# An antibody Fv against a plasmid stabilization protein

The starting design was an antibody Fv that sat across a patch of loops, strands and helices on a plasmid stabilization system protein from Desulfovibrionaceae. All structures here were modelled, and the binding outcomes were predicted from them rather than measured.

Target sequence: MQIRFSPESVEDLKCLYEFIAEHDMDAARATALNLKSAINRFADFPHIGHPLDDLVGVREFVFGRYVIRYMVKEGFVYVLRVWHGREDR

Starting design: VH: QVQLVQSGAEVKKPGASVKVSCKASGYTFTNYAINWMRQAPGQGLEWMGWIDPETGITKYADKFQGRVTFTLDTSISTAYMELSRLRSDDTAVYYCARLLNHQYNYLDYWGQGTLVTVSS VL: DVVMTQSPLSLPVTLGQPASISCRSSQSLLIIDDGNLLHWYLQKPGQSPQLLIYKASNRASGVPDRFSGSGSGTDFTLKISRVEAEDVGVYYCMQALQAPITFGQGTKLEIK

Backbone model:
């Protein structure tokens, strides 16, 4: 299954990378690779994230301190948002 | 409590088709993929594929592509597996199982199994 | 495809003695920051498989603490510290990192 990214998720990933890279470029690169690996699992298992009660068709996958919001539509996995931490709280 | 209950044993001749049902209860049927496995007598487990009840999207193992079809009736929380052009080496116990989402990705609840015997 | 190889395939054990089962994968099952996508199942005689260990080392709910899992990457081990009669059956390792989902050949544990 093909994976596609919303404009918002692309901006989310860019902002996460730049925030980390201000202090540690190696950590920023490692985080980007780990997120890419986690997102690539959706190609084989698009149902791996938990469904949201209030957004039909939308799922969230928790990966370490990151939350990836995505949906499956018409044979594609569409990454909607990527957040650090949630609010971690 | 989560349960997956499968249809009863079947005896078929070579060339026929078989349709096995898997009725889910105790959870929201559309939230979890249903996977199908089989186990030939005295052999190990073999994955056949999955169906996503939310979208109807399927994935089939290459070995079964073109012979197996997964379908649903969401009104009764039931998944179906149909295997066509049966051969004697399709004799096996067929299982449905729920794939737990989140980061775990494992088969947490299994049906009781359905024996399909293919003999002339 | 990820090939899963178990050893031994047959494991006769005296009651109360330890047992150990090895599982090797043809490629790493480790996802950094998420762990190893390697799971262990027990299929008791006449029953469906049941989950014992998830993500290499975590016991499933209701599984006795005499069961433990270890390993990372490509090499994994399931241990039973003291085998009981109810532990008889076939043990499978399973990877769910990528499709197709694949299982080891199974290890038949029996009491001698």
């Amino acid at each position: 299954m093909q994976i596609r990214f919303s404009p918002e998720s692309v901006e989310d990933l860019k902002c996460l990378y730049e925030f980390i890279a201000e202090h540690d470029m190696d950590a920023a690169r490692a985080t980007a690779l780990n997120l890419k690996s986690a997102i690539n699992r959706f190609a084989d298992f698009p149902h791996i994230g938990h469904p949201l009660d209030d957004l039909v068709g939308v799922r969230e996958f928790v990966f370490g301190r990151y939350v990836i919001r995505y949906m499956v539509k018409e044979g594609f996995v569409y990454v909607l948002r990527v957040w650090h931490g949630r609010e971690d709280r | 409590q989560v349960q997956l209950v499968q249809s009863g044993a079947e005896v078929k001749k070579p060339g026929a088709s078989v349709k096995v049902s898997c009725k889910a209860s105790g959870y929201t049927f559309t939230n979890y993929a249903i996977n199908w496995m089989r186990q030939a007598p005295g052999q190990g487990l073999e994955w056949m594929g999955w169906i996503d009840p939310e979208t109807g999207i399927t994935k089939y193992a290459d070995k079964f592509q073109g012979r197996v079809t997964f379908t649903l009736d969401t009104s009764i929380s039931t998944a179906y597996m149909e295997l066509s052009r049966l051969r004697s080496d399709d004799t096996a116990v067929y299982y449905c199982a729920r794939l737990l989402n989140h980061q775990y990705n494992y088969l947490d609840y299994w049906g009781q199994g359905t024996l399909v015997t293919v003999s002339s | 495809d990820v090939v899963m190889t178990q050893s031994p395939l047959s494991l006769p054990v005296t009651l109360g003695q330890p047992a150990s089962i090895s599982c090797r994968s043809s490629q790493s099952l480790l996802i950094i920051d998420d762990g190893n996508l390697l799971h262990w199942y027990l299929q008791k005689p006449g029953q469906s498989p049941q989950l014992l260990i998830y993500k290499a080392s975590n016991r499933a709910s209701g599984v006795p603490d005499r069961f433990s899992g270890s390993g990372s990457g490509t090499d994994f081990t399931l241990k039973i510290s003291r085998v009981e009669a109810e532990d008889v059956g076939v043990y499978y390792c399973m990877q769910a990192l990528q499709a197709p989902i694949t299982f080891g050949q199974g290890t038949k544990l029996e009491i001698k």

Numbering is sequential along each chain. Binder residues are marked heavy or light, and all others belong to the target.

At the centre lay the target stretch from Asp44 to Pro51. Heavy Trp50 hydrogen-bonded to the Asp44 backbone and rested against Pro46 and His47, while heavy Leu99 and light Ile101 met Phe45. CDR-H3 followed the target backbone along Ile48 and Gly49. On the flanks, heavy Glu54 formed a salt bridge with Arg59, and light Asp34 formed one with Arg41.

## The flank near target Arg59

With heavy N31D in place, the target was predicted to be engaged about as well as by the starting design. The aspartate still lay against Pro51, although the backbone hydrogen bond to Arg59 disappeared. The starting design remained the template, the best design so far and the base for each new candidate.

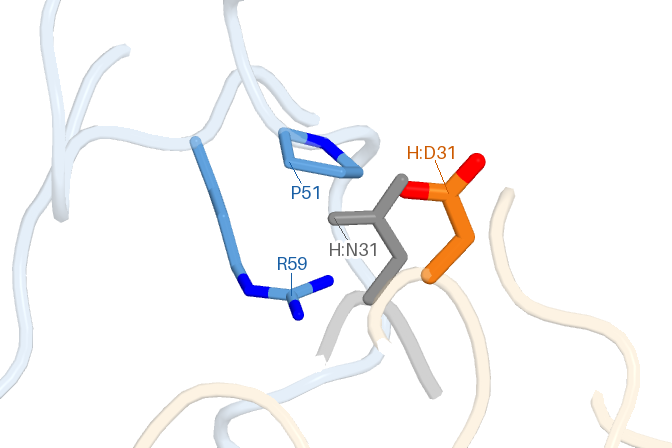
Heavy N31D beside target Pro51 and Arg59, with the old side chain gray, the new one orange and target residues blue. Each close-up shows one of several predicted models, with close polar atoms joined by dashes; some don't hold up in repeat predictions, and the text doesn't count them.

In predicted binding, the heavy N101D candidate was essentially unchanged. The aspartate stayed against Ile48 and Gly49, exchanging a hydrogen bond to the Gly49 backbone for a salt bridge with Arg59. Gain and loss may have cancelled, and the edit was not kept.

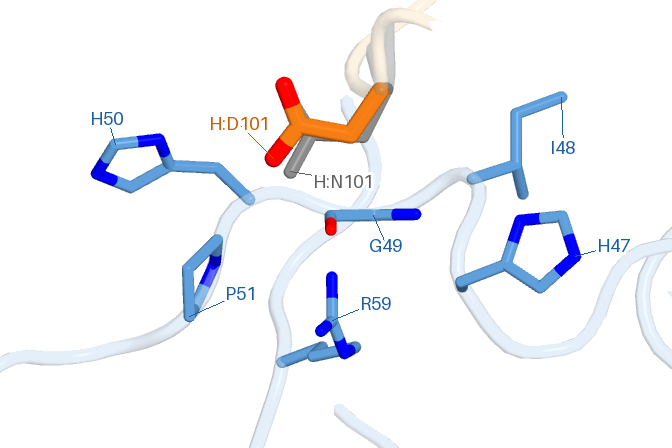
Heavy N101D with target Ile48, Gly49 and Arg59.

## Around target Asp44 and Phe45

Together, heavy W50R, heavy N105D and light L37V were expected to weaken binding greatly. In the template, heavy Trp50 covered Pro46 and His47, heavy Asn105 touched Phe45 and Ile48, and light Leu37 grazed Arg41. The candidate could not be placed reliably on the target, so no new contacts could be read and no single edit blamed.

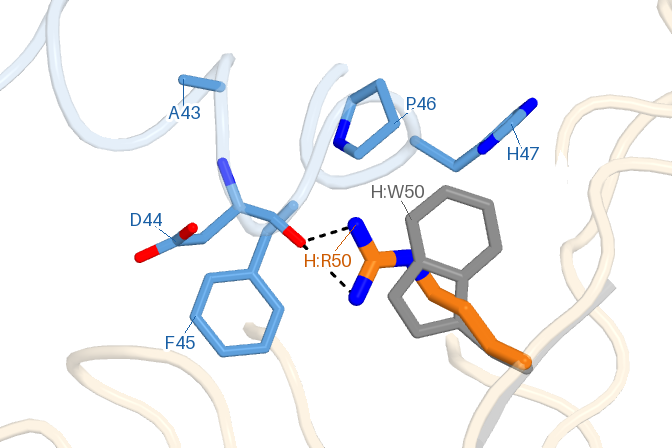
Heavy W50R with target Asp44, Phe45, Pro46 and His47.

The heavy W50A candidate showed far poorer predicted binding. Its modelled position was uncertain, but alanine can neither reproduce tryptophan's side-chain hydrogen bond to the Asp44 backbone nor cover the neighbouring loop. The large ring probably served as an anchor.

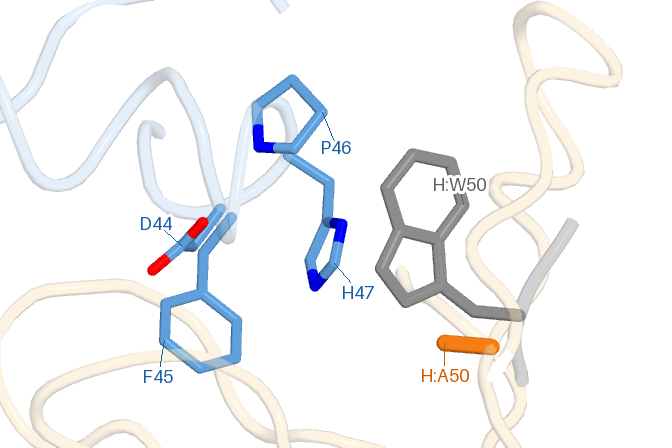
Heavy W50A facing target Asp44 through His47.

With heavy N31D, heavy L99R and light I101R in place, the target was predicted to be engaged far less well than by the template. No dependable complex emerged. Since heavy N31D alone had been neutral, suspicion fell on the arginines, which put charge where hydrophobic side chains had met Phe45.

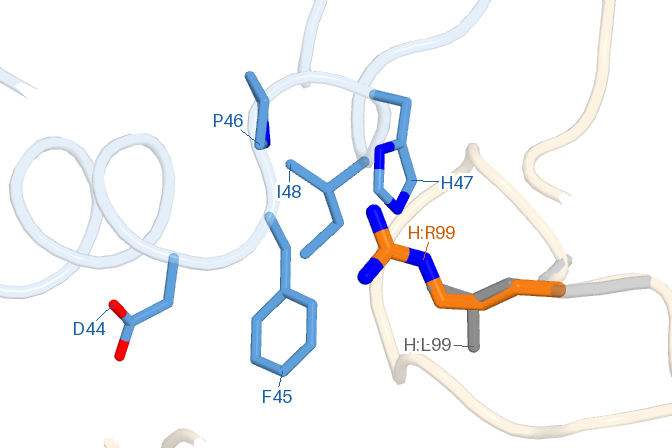
Heavy L99R laid onto the template's pose, near target Phe45 and His47.

Computed binding of the heavy K59P candidate was severely impaired. The lysine had only brushed Asp44, and the candidate had no trustworthy placement, so contacts did not explain the result. Proline restricts the backbone and removes its amide hydrogen, which may have distorted CDR-H2.

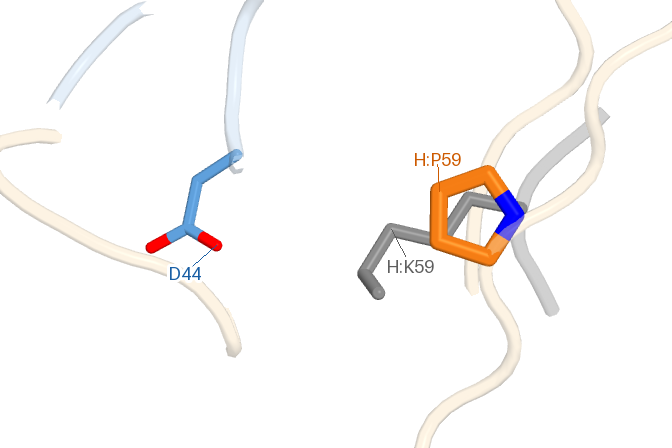
Heavy K59P near target Asp44.

The combination of heavy L99Q, light D34Y and light A99N was expected to weaken binding sharply. It altered the residues that had met Phe45 and His47, Arg41 and Phe63, and Asp44, respectively. The resulting complex was too uncertain to interpret, and the starting design stayed the template.

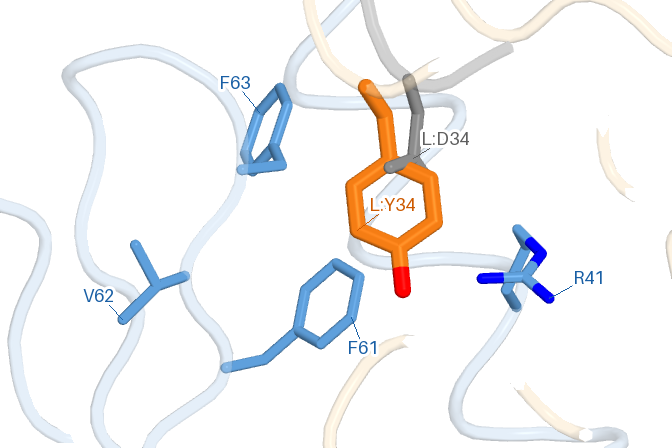
Light D34Y with target Arg41, Phe61 and Phe63.

## Target Arg41 and its aromatic surroundings

The heavy N105D candidate showed better predicted binding and became the template. Where asparagine had touched Phe45 and Ile48, aspartate formed a salt bridge with Arg41. Light Leu37 also settled against Arg41, and light Asp33 gained a backbone hydrogen bond with Gly64, while heavy Asn101 lost its bond to Gly49. Charge pairing plausibly drove the gain, which had been hidden when this edit came with heavy W50R and light L37V.

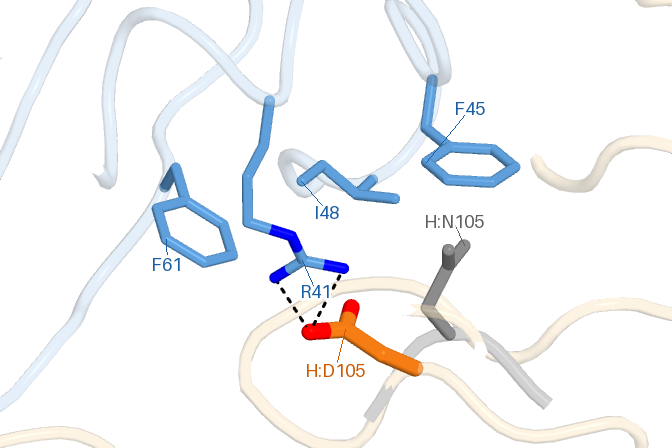
Heavy N105D with target Arg41, Phe45 and Ile48.

With heavy W50Y, heavy E54P and light I101V in place, modelled engagement was worse than the template's. Tyrosine kept the bond to the Asp44 backbone but no longer reached Pro46, and valine still met Phe45. Proline gave up the salt bridge to Arg59, although heavy Asp52 formed one instead. This candidate alone could not show which edit was costly.

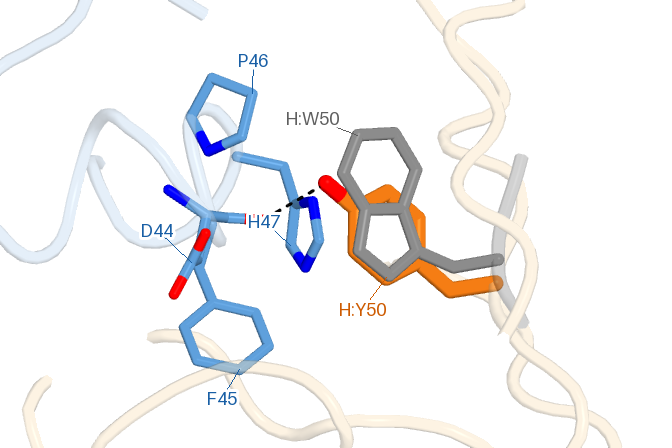
Heavy W50Y with target Asp44, Phe45, Pro46 and His47.

In predicted binding, the light D34F candidate was improved, and the edit joined heavy N105D in the template. Phenylalanine surrendered the salt bridge to Arg41 but lay against Phe61 as well as Phe63, and heavy Gln103 gained a hydrogen bond to the Val62 backbone. With heavy Asp105 already pairing with Arg41, this position was probably better spent covering the target's hydrophobic rings.

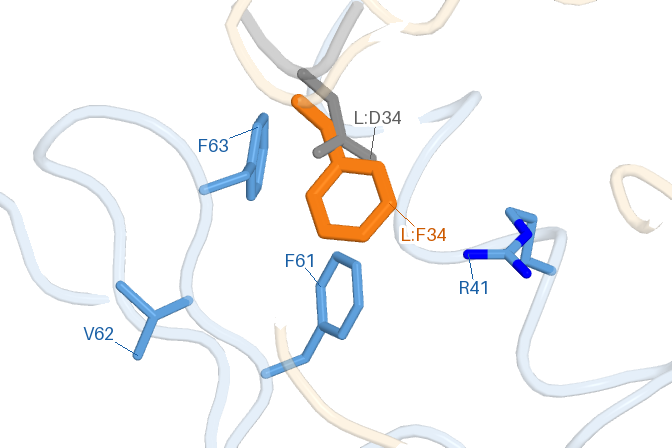
Light D34F with target Arg41, Phe61 and Phe63.

Light D33Y was expected to weaken binding and was dropped. Tyrosine retained the Phe63 contact and the backbone bond with Gly64, but no longer fitted closely against that glycine. Light Ile32 also lost its backbone hydrogen bond to Asn34, suggesting that the bulky ring had nudged CDR-L1.

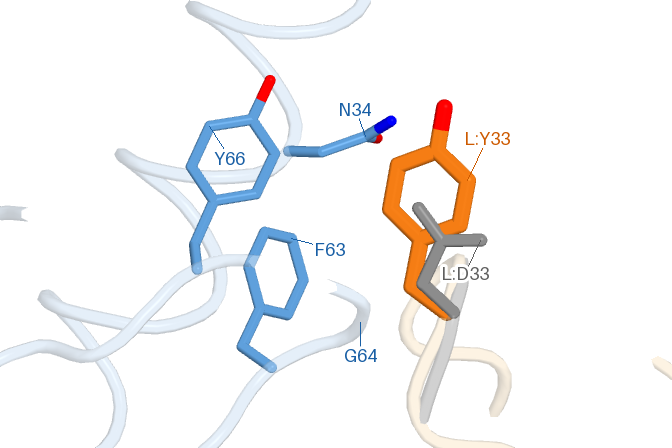
Light D33Y with target Asn34, Phe63 and Gly64.

## Along the target's central loop

The candidate carrying heavy A33Q, N101S and H102F showed much poorer predicted binding. Glutamine still touched His47, serine moved from Ile48 and Gly49 to His47, and phenylalanine lost the backbone pairing with Ile48, which passed to heavy Gln103. Heavy Asn31 also let go of Pro51 and Arg59. CDR-H3 appeared to have slipped along the target, though no edit could be singled out.

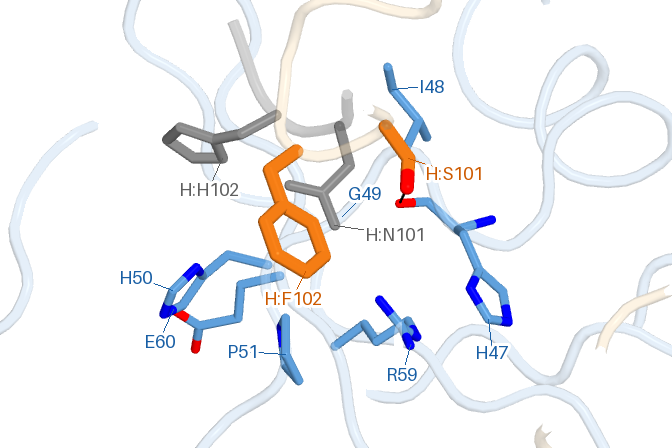
Heavy H102F and N101S along target His47 through Pro51.

With heavy N101L in place, predicted engagement was far worse than the template's. Leucine lay against His47 and Ile48, losing the Gly49 contact and hydrogen bond present in this template, and heavy Gln103 lost its bond to Val62. Since aspartate had been tolerated here without the Gly49 bond, the site probably preferred a compact polar side chain more than that particular bond.

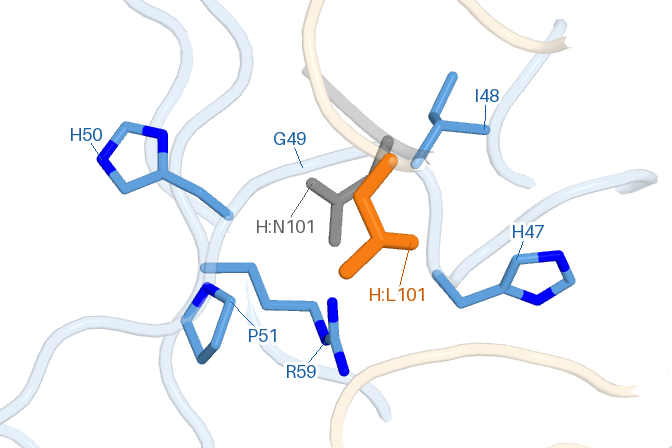
Heavy N101L with target His47, Ile48 and Gly49.

Computed binding of the heavy W50Y candidate was about unchanged, and the template kept tryptophan. Tyrosine lost Pro46 but preserved the Asp44 backbone bond and the contacts with Phe45 and His47. An aromatic hydrogen-bond donor apparently sufficed, which pointed to heavy E54P or light I101V as the likelier cost in the earlier combination.

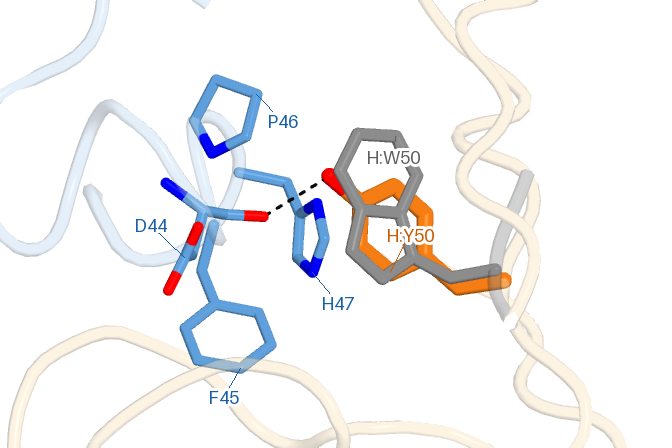
Heavy W50Y facing target Asp44 through His47.

Heavy I57E, heavy H102G and light A96T together were expected to improve binding, and all were kept. Glutamate still touched Met1 and added a hydrogen bond to the Gly75 backbone. Glycine shed histidine's contacts with target His50 and Val62 but held the backbone pairing with Ile48, while threonine retained a backbone bond to Arg41. The new hydrogen bond may have helped, but none of these edits was tested alone.

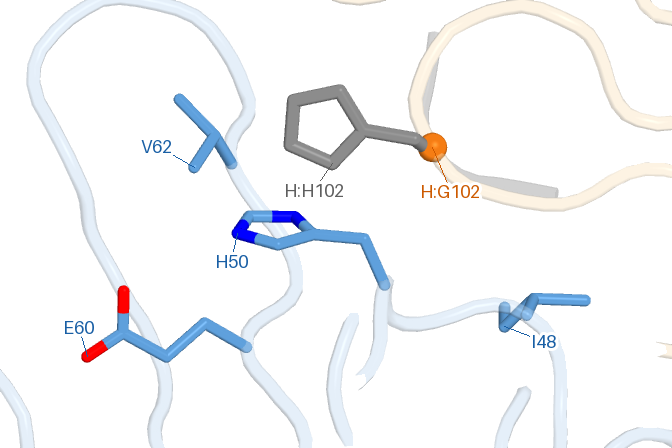
Heavy H102G with target Ile48, His50 and Val62.

## The whole interface

That candidate was the best overall, with far better predicted binding than the start. It carried heavy I57E, H102G and N105D, plus light D34F and A96T.

Final design: VH: QVQLVQSGAEVKKPGASVKVSCKASGYTFTNYAINWMRQAPGQGLEWMGWIDPETGETKYADKFQGRVTFTLDTSISTAYMELSRLRSDDTAVYYCARLLNGQYDYLDYWGQGTLVTVSS VL: DVVMTQSPLSLPVTLGQPASISCRSSQSLLIIDFGNLLHWYLQKPGQSPQLLIYKASNRASGVPDRFSGSGSGTDFTLKISRVEAEDVGVYYCMQTLQAPITFGQGTKLEIK

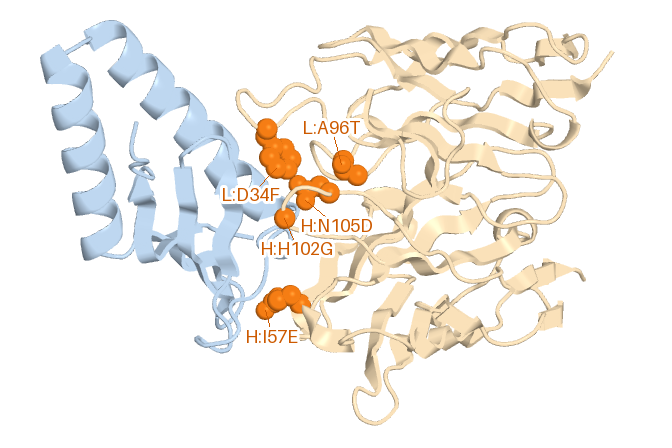
The final complex, with the target pale blue, the binder pale orange and side chains that differ from the start as orange spheres.

At the centre, the predictions favored tryptophan or tyrosine at heavy 50, covering the target loop and bonding to the Asp44 backbone. They favored asparagine or aspartate at heavy 101, an aspartate at heavy 105 to pair with Arg41, and, alongside it, phenylalanine at light 34 against Phe61 and Phe63. Less directly, combined edits supported hydrophobic residues at heavy 99 and light 101, glutamates at heavy 54 and 57, and a residue at heavy 102 that preserved backbone pairing with Ile48.

The predictions argued against removing the ring at heavy 50, and against leucine at heavy 101, tyrosine at light 33 and proline at heavy 59. Arginines facing Phe45 were probably also best avoided.